The target is a YdhG-like domain-containing protein from Gemmatimonadota.

Target sequence: MIPKVRSYFTSTPPKARAALKQIRAAIRSVAPRAEEAFSYQIPAFKLNGRMLVWYAAFKAHCSLYPMTGAIRRKLARDLKGFEMSKGTVRLPLAKPIPVGLVKKLVKARMAETDR

Starting nanobody (VHH), numbered sequentially along the chain: EVQLLESGGGEVQPGGSLRLSCAASGFTLSSYSMSWYRQAPGKQREWVSVIFADGKRMYAESVKGRFTISRDNAKNTLYLQMSSLRAEDTAVYYCAKSKDRDGIGPLGEVDYWGQGTLVTVKP

In silico complex, binder last:
């Protein structure tokens, strides 16, 4: 974990921090070769020189970026019931983090960013 | 009709302070991620700061500790308090409404832009 990501986690309240840890672990399990990064003041991962995914904590949810049109189409059924826009999906802290969905999102991003 | 009207730009000496305002109409400002961007002559528009719907605030590294983003929900107005201004802060400053509550710079989609307000920090 790079220093800026560690600082971001440490400054995040415990419930959201636990969710960030689950999201980070899910990303790493699917993309073990991805390099940890910190961009736009939030945690991120790069793969093969390209940005793969960003994730952030808020008061009542965590969010993942980006949510491209291709991802929205590919995972439309799996995204049912989640609040989202063109650029992000919201994962409420009041519910268990949907680790399976996070993994599917990362796999879809890997397919978009391959060379 | 959504409108974003920036004001408060002007000339200032190095080390000085300015407060920018962005009056919003046609939507509830606190329901969306609201950002400031700036564009210096000959450069690309760059993200400066964001306030999210939940009130969390974030800043570009170049302005962290010098600029404060805020909002007044009763007036539906976004602010940028700028202090310790430097020559490199000279730019047109833009208010931006994101399509969602969590947009951060290019990671979110900007829905509407203001016309901009010029800030000039004298050499």
């Amino acid at each position: 974990m790079i220093p800026k990501v560690r600082s971001y986690f440490t400054s995040t309240p415990p419930k959201a921090r636990a969710a960030l840890k689950q999201i980070r672990a899910a990303i790493r399990s699917v993309a073990p070769r991805a390099e940890e990064a910190f961009s736009y003041q939030i945690p991120a991962f790069k793969l093969n020189g390209r940005m793969l995914v960003w994730y952030a904590a808020f008061k009542a949810h965590c969010s993942l970026y980006p949510m491209t049109g291709a991802i929205r189409r590919k995972l439309a059924r799996d995204l049912k019931g989640f609040e989202m826009s063109k650029g992000t999906v919201r994962l409420p802290l009041a519910k268990p983090i949907p680790v399976g969905l996070v993994k599917k999102l990362v796999k879809a991003r890997m397919a978009e960013t391959d060379r | 009709e959504v409108q974003l009207l920036e004001s408060g730009g002007g000339e200032v000496q190095p080390g000085g302070s300015l407060r920018l305002s962005c009056a919003a109409s046609g939507f509830t400002l606190s329901s969306y991620s609201m950002s400031w961007y700036r564009q210096a002559p000959g450069k690309q528009r760059e993200w400066v700061s964001v306030i999210f719907a939940d009130g969390k605030r974030m800043y570009a590294e170049s302005v962290k500790g010098r600029f404060t983003i805020s909002r007044d929900n009763a007036k539906n107005t976004l602010y940028l308090q700028m202090s310790s201004l430097r020559a490199e802060d000279t730019a047109v400053y833009y208010c931006a409404k994101s399509k969602d509550r969590d947009g951060i710079g290019p990671l979110g989609e900007v829905d509407y832009w203001g016309q901009g307000t010029l800030v000039t920090v004298k050499p």

Every structure and binding effect described here is computed, and none has been measured.

## Mutant 1

Does mutating the binder's CDR3 aspartate 102 to glutamate leave binding unchanged?

Result: No, predicted binding goes down. Glutamate keeps the charge and adds one carbon of reach, but neither design docks reliably enough to show why that matters. The starting design remains the reference, the best so far, on which each mutant is built.

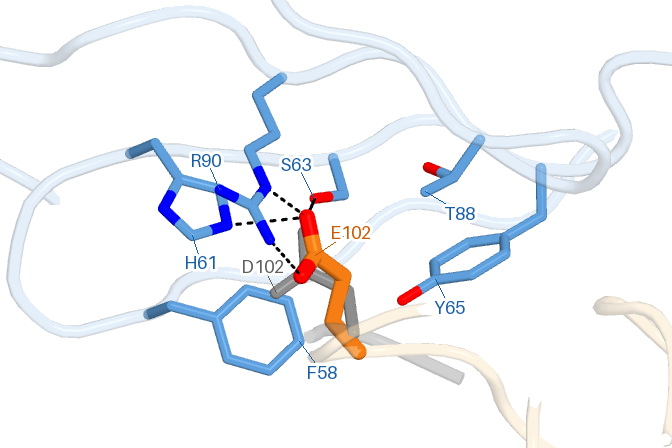
Aspartate 102 to glutamate, with the old side chain gray, the new one orange, and target residues including His61, Ser63 and Arg90 blue. Only one of the repeated predictions is pictured each time, with dashes for its possible hydrogen bonds; the discussion ignores those that don't recur across predictions.

## Mutant 2

Would you expect changing aspartate 102 to glycine to help this binder engage the target?

Result: No, it is predicted to hinder engagement. Glycine removes the charged side chain and loosens the backbone. Either could matter, but the modelled placement is too uncertain to tell.

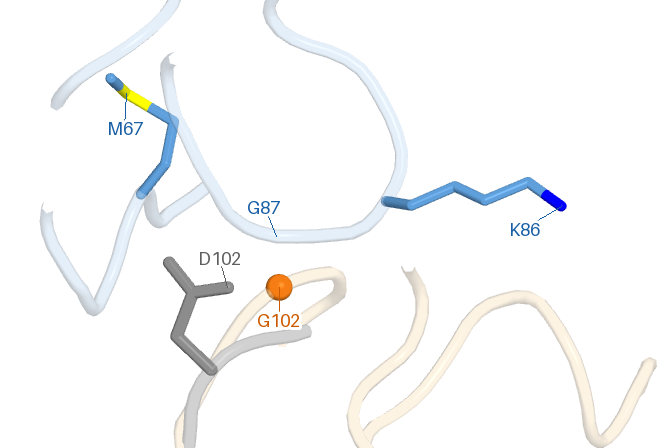
Aspartate 102 to glycine, with target Met67, Lys86 and Gly87.

## Mutant 3

Is changing leucine 107 to tyrosine, also in the binder's CDR3, likely to harm binding?

Result: Yes, the prediction is that it does. A branched hydrocarbon gives way to a larger ring with a polar tip, though there are no trustworthy contacts to explain the loss.

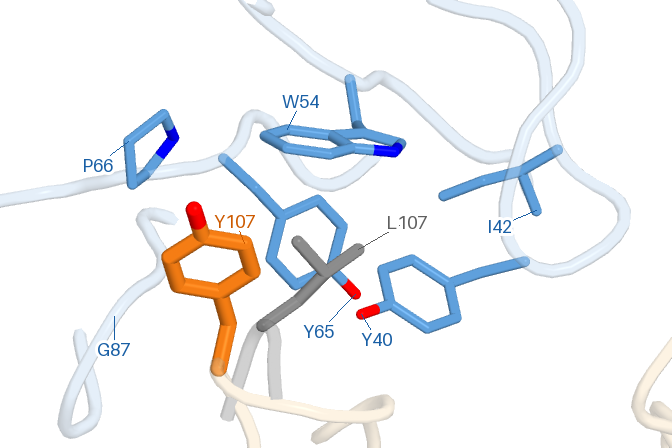
Leucine 107 to tyrosine, with target Tyr40, Trp54 and Tyr65.

## Mutant 4

Does changing the binder's isoleucine 104 to aspartate hurt or help binding?

Result: It hurts predicted binding. This CDR3 position trades a hydrophobic side chain for a charge that is costly to bury. With no dependable pose, that is only a possible cause.

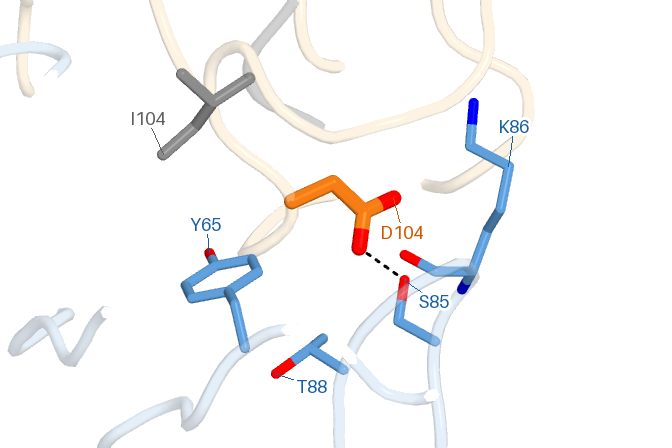
Isoleucine 104 to aspartate, with target Tyr65, Ser85 and Lys86.

## Mutant 5

Does combining aspartate 54 to isoleucine in CDR2 with aspartate 102 to methionine in CDR3 reduce the binder's affinity?

Result: Yes, computed affinity falls. Two acidic side chains become hydrophobic at once, and the uncertain structure cannot separate their effects.

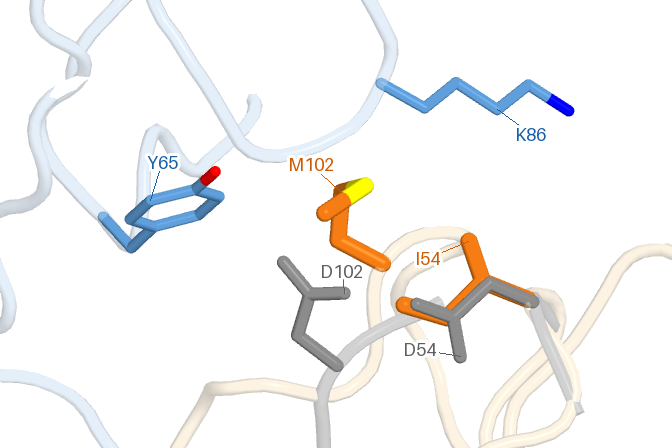
Aspartate 54 to isoleucine and aspartate 102 to methionine, with target Tyr65 and Lys86.

## Mutant 6

Does changing the binder's leucine 107 to valine leave binding as it is?

Result: No, modelled binding goes down. Both a smaller and a larger residue now trail leucine, which suggests that size or shape matters here, although the docking remains unsettled.

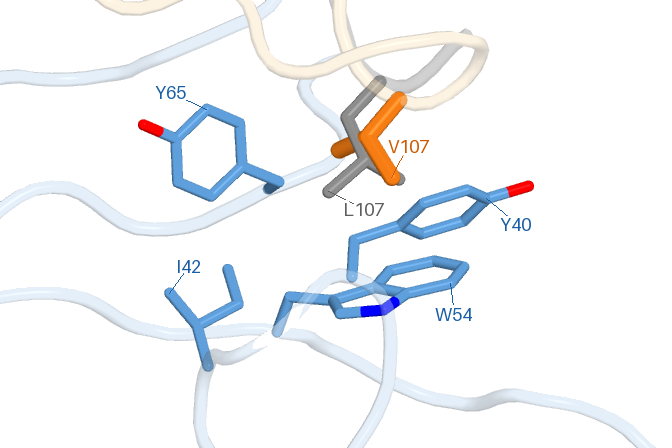
Leucine 107 to valine, with target Tyr40, Trp54 and Tyr65.

## Mutant 7

Would you expect changing methionine 58 to leucine, in CDR2, to help the binder engage?

Result: Yes, it is predicted to help, and this mutant becomes the reference. The binder now takes a credible pose, in which its Leu58 just grazes target Tyr40, Gln41 and Ile42. Leucine is less flexible than methionine and may fit this spot better, but such light contact does not fully explain the gain.

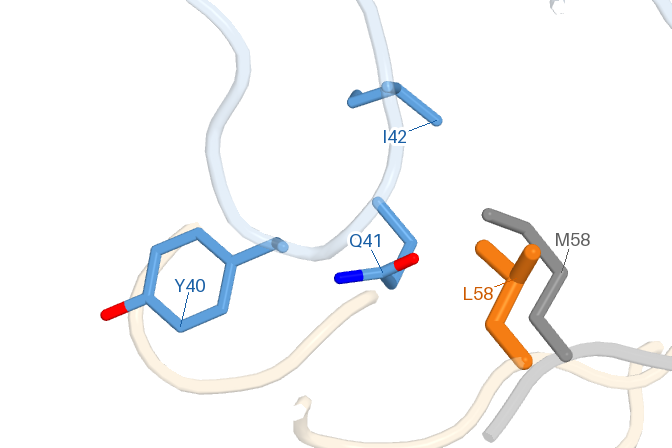
Methionine 58 to leucine, with target Tyr40, Gln41 and Ile42.

## Mutant 8

Is pairing leucine 58 to phenylalanine with leucine 107 to phenylalanine in the binder likely to be harmful?

Result: Yes, predicted binding drops sharply. In the reference, binder Leu107 nestles against the aromatic target residues Tyr40, Trp54 and Tyr65, while Leu58 also skims Tyr40. With both phenylalanines, the pose becomes unreliable. Two rigid rings may crowd this surface, but neither can be blamed individually.

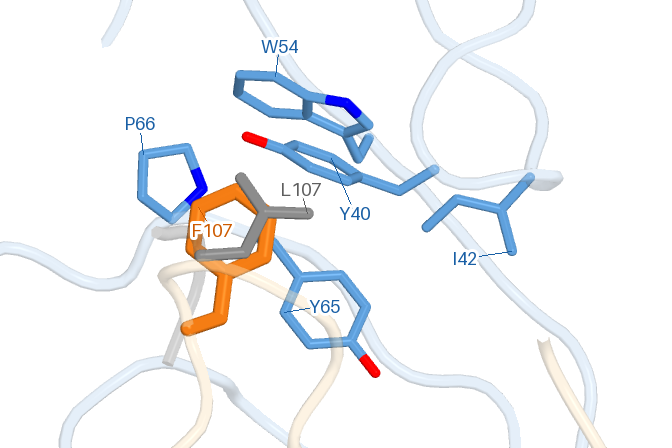
Leucine 107 to phenylalanine, with target Tyr40, Trp54 and Tyr65.

## Mutant 9

Together, do aspartate 54 to proline and aspartate 102 to serine hurt or help the binder?

Result: They hurt predicted binding badly. In the reference, binder Asp54 rests on target Phe58 and Lys59, and its backbone hydrogen-bonds to Lys59. Binder Asp102 lies against target Phe58 and Tyr65, hydrogen-bonds to His61 and Ser63, and bonds through its backbone to Tyr65.

The mutant has no well-defined placement. Proline restricts the backbone and serine is short and uncharged, so either could disrupt these bonds.

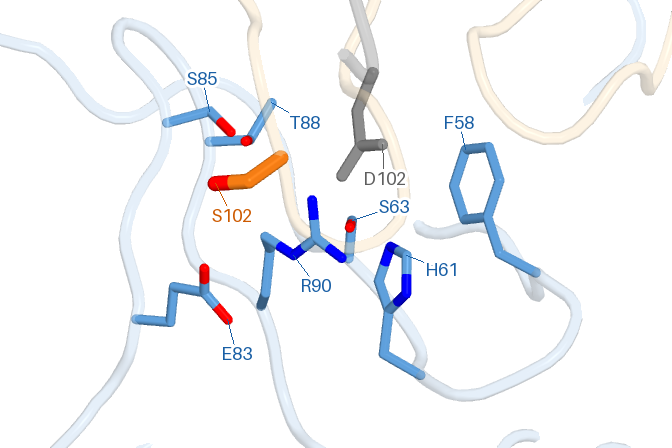
Aspartate 102 to serine, with target Phe58, His61 and Ser63.

## Mutant 10

Does changing lysine 56 to serine, in CDR2, reduce the binder's affinity?

Result: Yes, predicted affinity is lower. Binder Lys56 brushes target Tyr8 and Ala57. With serine the pose shifts, position 56 lightly meets target Lys86 instead, and binder Lys64 loses its hydrogen bond to target Gln41. Lys56 may therefore help orient the binder despite its faint contact.

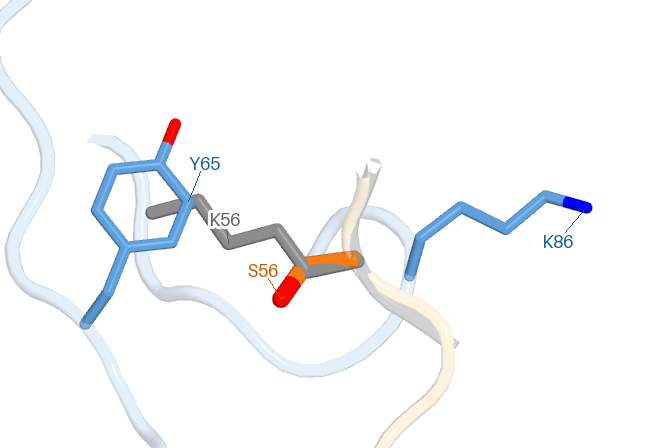
Lysine 56 to serine, with target Tyr65 and Lys86.

## Mutant 11

Does changing the binder's CDR3 arginine 101 to tryptophan leave binding unchanged?

Result: No, computed binding goes down. Binder Arg101 sits near another positive charge, target Arg90, whereas tryptophan packs against target Phe58, His61 and Arg90.

That looks attractive, but other contacts rearrange. Binder Tyr59 gains a backbone hydrogen bond to target Gln41, and binder Asp102 trades packing on target Tyr65 for His61. Hydrogen bonds from the binder's Asp54 backbone to target Lys59 and from its Lys64 to Gln41 disappear. The bulky ring may disturb more than it adds.

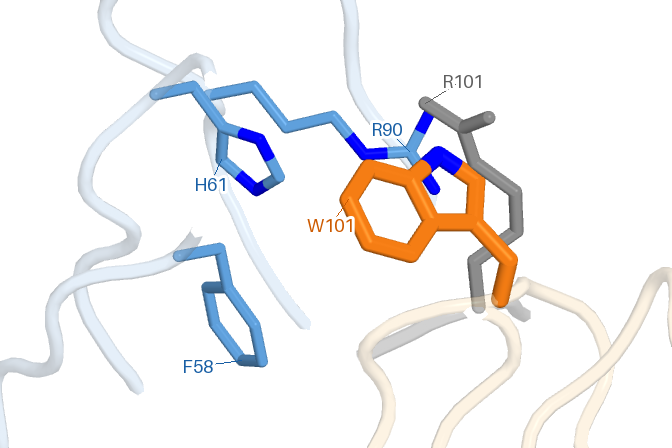
Arginine 101 to tryptophan, with target Phe58, His61 and Arg90.

## Mutant 12

Would you expect changing arginine 101 to glutamine to help the binder engage?

Result: No, predicted engagement is about the same, and the reference stays. Glutamine replaces the pairing of like charges with packing and a hydrogen bond to target Arg90. Binder Lys64 again loses its bond to target Gln41, which might offset the benefit.

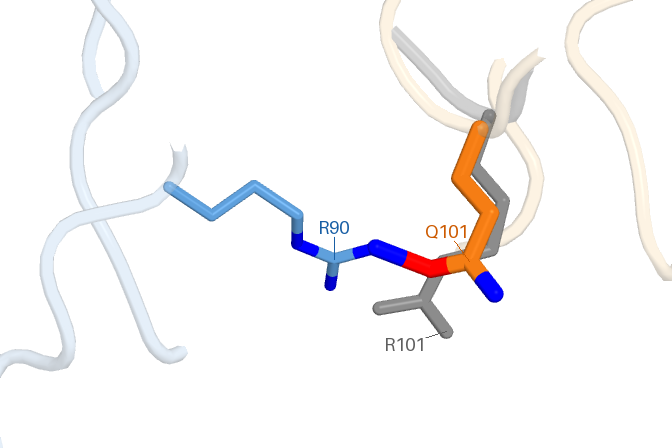
Arginine 101 to glutamine, with target Arg90.

## Mutant 13

Is combining tyrosine 59 to glutamine, in the binder's CDR2, with arginine 101 to proline likely to harm binding?

Result: No, the pair is predicted to be beneficial, and both mutations join Leu58 in the reference. Binder position 59 makes only glancing contact with target Gln41 before and after. Binder Pro101 rests against target Arg90 without charge repulsion, while the bond from binder Lys64 to Gln41 is lost.

Removing the charge did not bring a gain with tryptophan or glutamine, so proline may also steady the loop. However, Gln59 could equally be responsible.

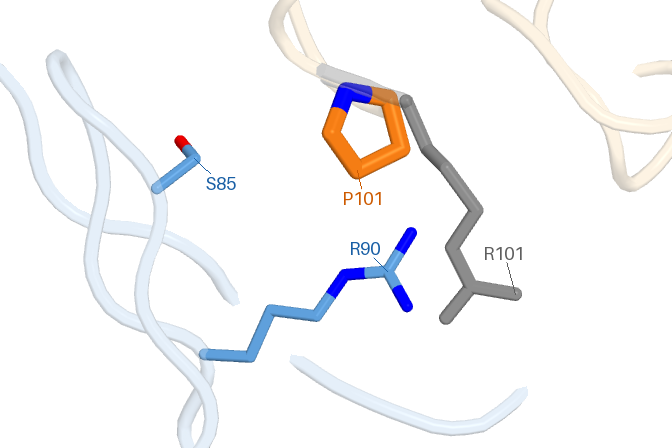
Arginine 101 to proline, with target Ser85 and Arg90.

## Mutant 14

On its own, does leucine 107 to phenylalanine hurt or help the binder?

Result: It hurts modelled binding. Phenylalanine keeps leucine's contacts with target Trp54 and Tyr65 but loses Tyr40, and binder Ile104 stops packing against target Ile42. Together with the tyrosine and valine results, this suggests that the aromatic patch suits leucine's particular shape.

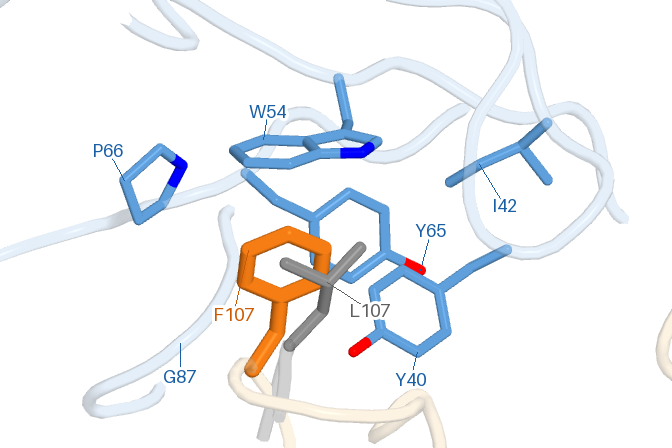
Leucine 107 to phenylalanine, with target Tyr40, Ile42, Trp54 and Tyr65.

## Mutant 15

Does changing phenylalanine 52 to methionine, in CDR2, reduce the binder's affinity?

Result: Yes, expected affinity falls. Both side chains lie against target Phe58, but a flexible chain may match that ring less well than another ring does. The binder's framework Trp47 also loses its packing against target Gln41.

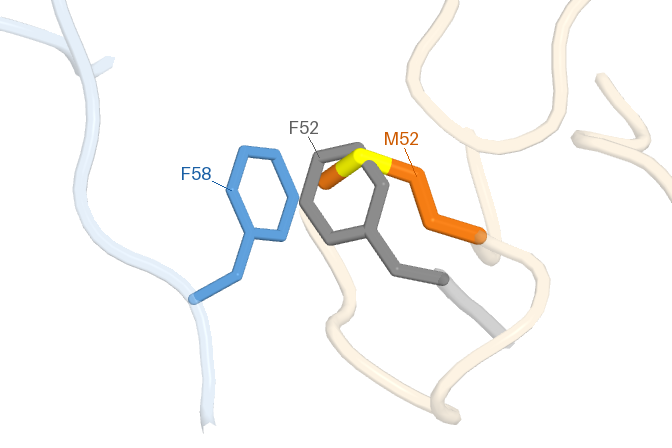
Phenylalanine 52 to methionine, with target Phe58.

## Mutant 16

Do the binder mutations phenylalanine 52 to tyrosine and aspartate 102 to glutamate together leave binding unchanged?

Result: No, predicted binding falls steeply. In the reference, both residues touch target Phe58. Asp102 also hydrogen-bonds to target His61, Ser63 and Tyr65, and now forms a salt bridge with Arg90.

The mutant cannot be placed with confidence. An extra hydroxyl or carbon may be too much for such a closely fitted site. Glutamate was already unfavorable in the starting design, but its share of this loss is unknown.

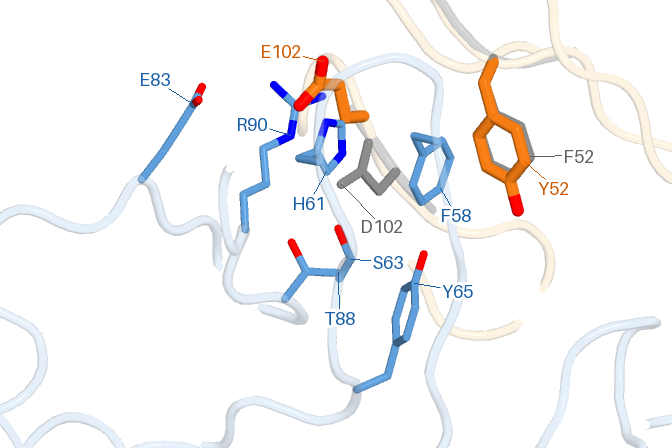
Phenylalanine 52 to tyrosine and aspartate 102 to glutamate, with target Phe58, His61, Ser63 and Arg90.

## Mutant 17

Would you expect changing aspartate 54 to glutamate to help the binder engage?

Result: Yes, it is predicted to help, and Glu54 enters the reference. Both acids pack against target Phe58 and Lys59 and hydrogen-bond to the Lys59 backbone. The contacts alone do not explain the gain, though a longer side chain may reach the same partners with less strain.

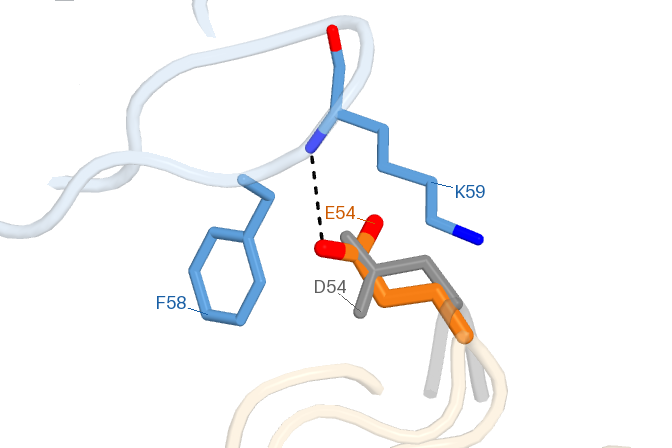
Aspartate 54 to glutamate, with target Phe58 and Lys59.

## Mutant 18

Is combining glutamate 54 to aspartate with aspartate 100 to threonine, in the binder's CDR2 and CDR3 respectively, likely to be harmful?

Result: Yes, computed binding is far weaker. Binder Asp100 hydrogen-bonds to target Ser85 and to the backbone of Lys86 and Gly87. Threonine still touches Ser85 but makes none of these bonds, and binder Asp102 loses its packing against target Tyr65.

Binder Asp54 keeps glutamate's contacts and adds a bond from its own backbone to target Lys59, yet it undoes the previous gain. The size of the drop suggests that losing the Asp100 bonds adds a further cost.

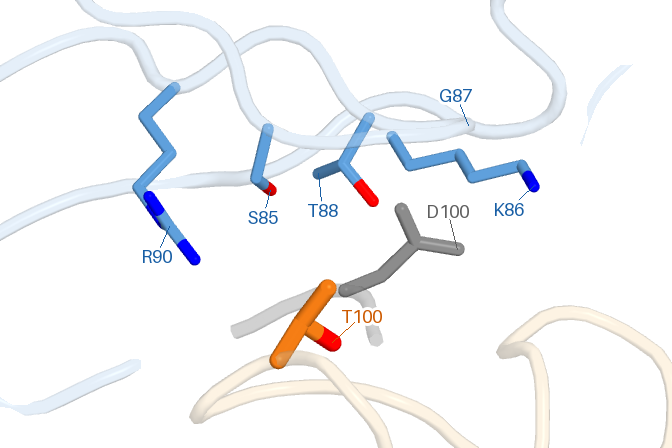
Aspartate 100 to threonine, with target Ser85, Lys86 and Gly87.

## What this target wants

The best design is mutant 17, which carries aspartate 54 to glutamate, methionine 58 to leucine, tyrosine 59 to glutamine and arginine 101 to proline. Its predicted binding is far better than that of the starting design, and its interface is modelled with moderate confidence.

Final sequence: EVQLLESGGGEVQPGGSLRLSCAASGFTLSSYSMSWYRQAPGKQREWVSVIFAEGKRLQAESVKGRFTISRDNAKNTLYLQMSSLRAEDTAVYYCAKSKDPDGIGPLGEVDYWGQGTLVTVKP

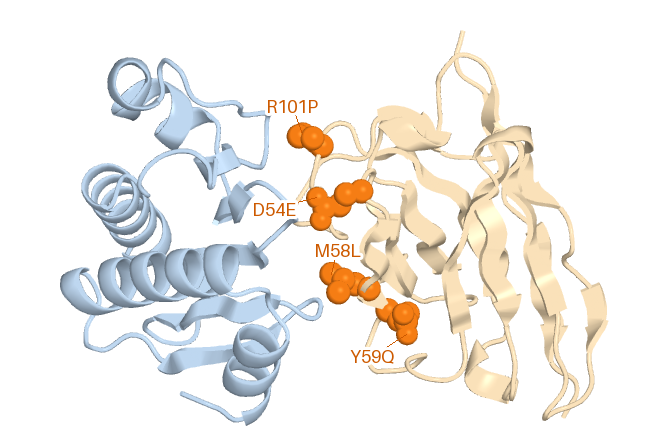
The whole final complex, with the target pale blue, the binder pale orange, and side chains that differ from the start as orange spheres.

The predictions favor two short acidic side chains in CDR3. Binder Asp100 bonds to the target loop from Ser85 to Gly87, while Asp102 engages His61, Ser63, Tyr65 and Arg90 on the target's strands. Hydrophobic residues follow: binder Ile104, Pro106 and Leu107 gather around target Tyr40, with Ile104 also reaching target Ile42 and Leu107 reaching target Trp54 and Tyr65.

In CDR2, they favor an aromatic Phe52 against target Phe58, the longer acid Glu54 at target Lys59, and a compact Leu58 against target Gln41. Binder Lys56 is preferred to serine and, in the final model, bonds to the backbone of target Ala57. Binder Gln59 and Pro101 are supported only as a pair. From the framework, Trp47 packs against target Tyr40 and Gln41, and Glu61 forms a salt bridge with target Lys4, though neither position was varied.

The predictions argue against rings or a smaller side chain at binder position 107, aspartate at 104, tryptophan at 101, methionine at 52, and replacing the aspartates at 100 and 102. Even conservative changes depend on the site, since lengthening aspartate to glutamate is favored at 54 and disfavored at 102.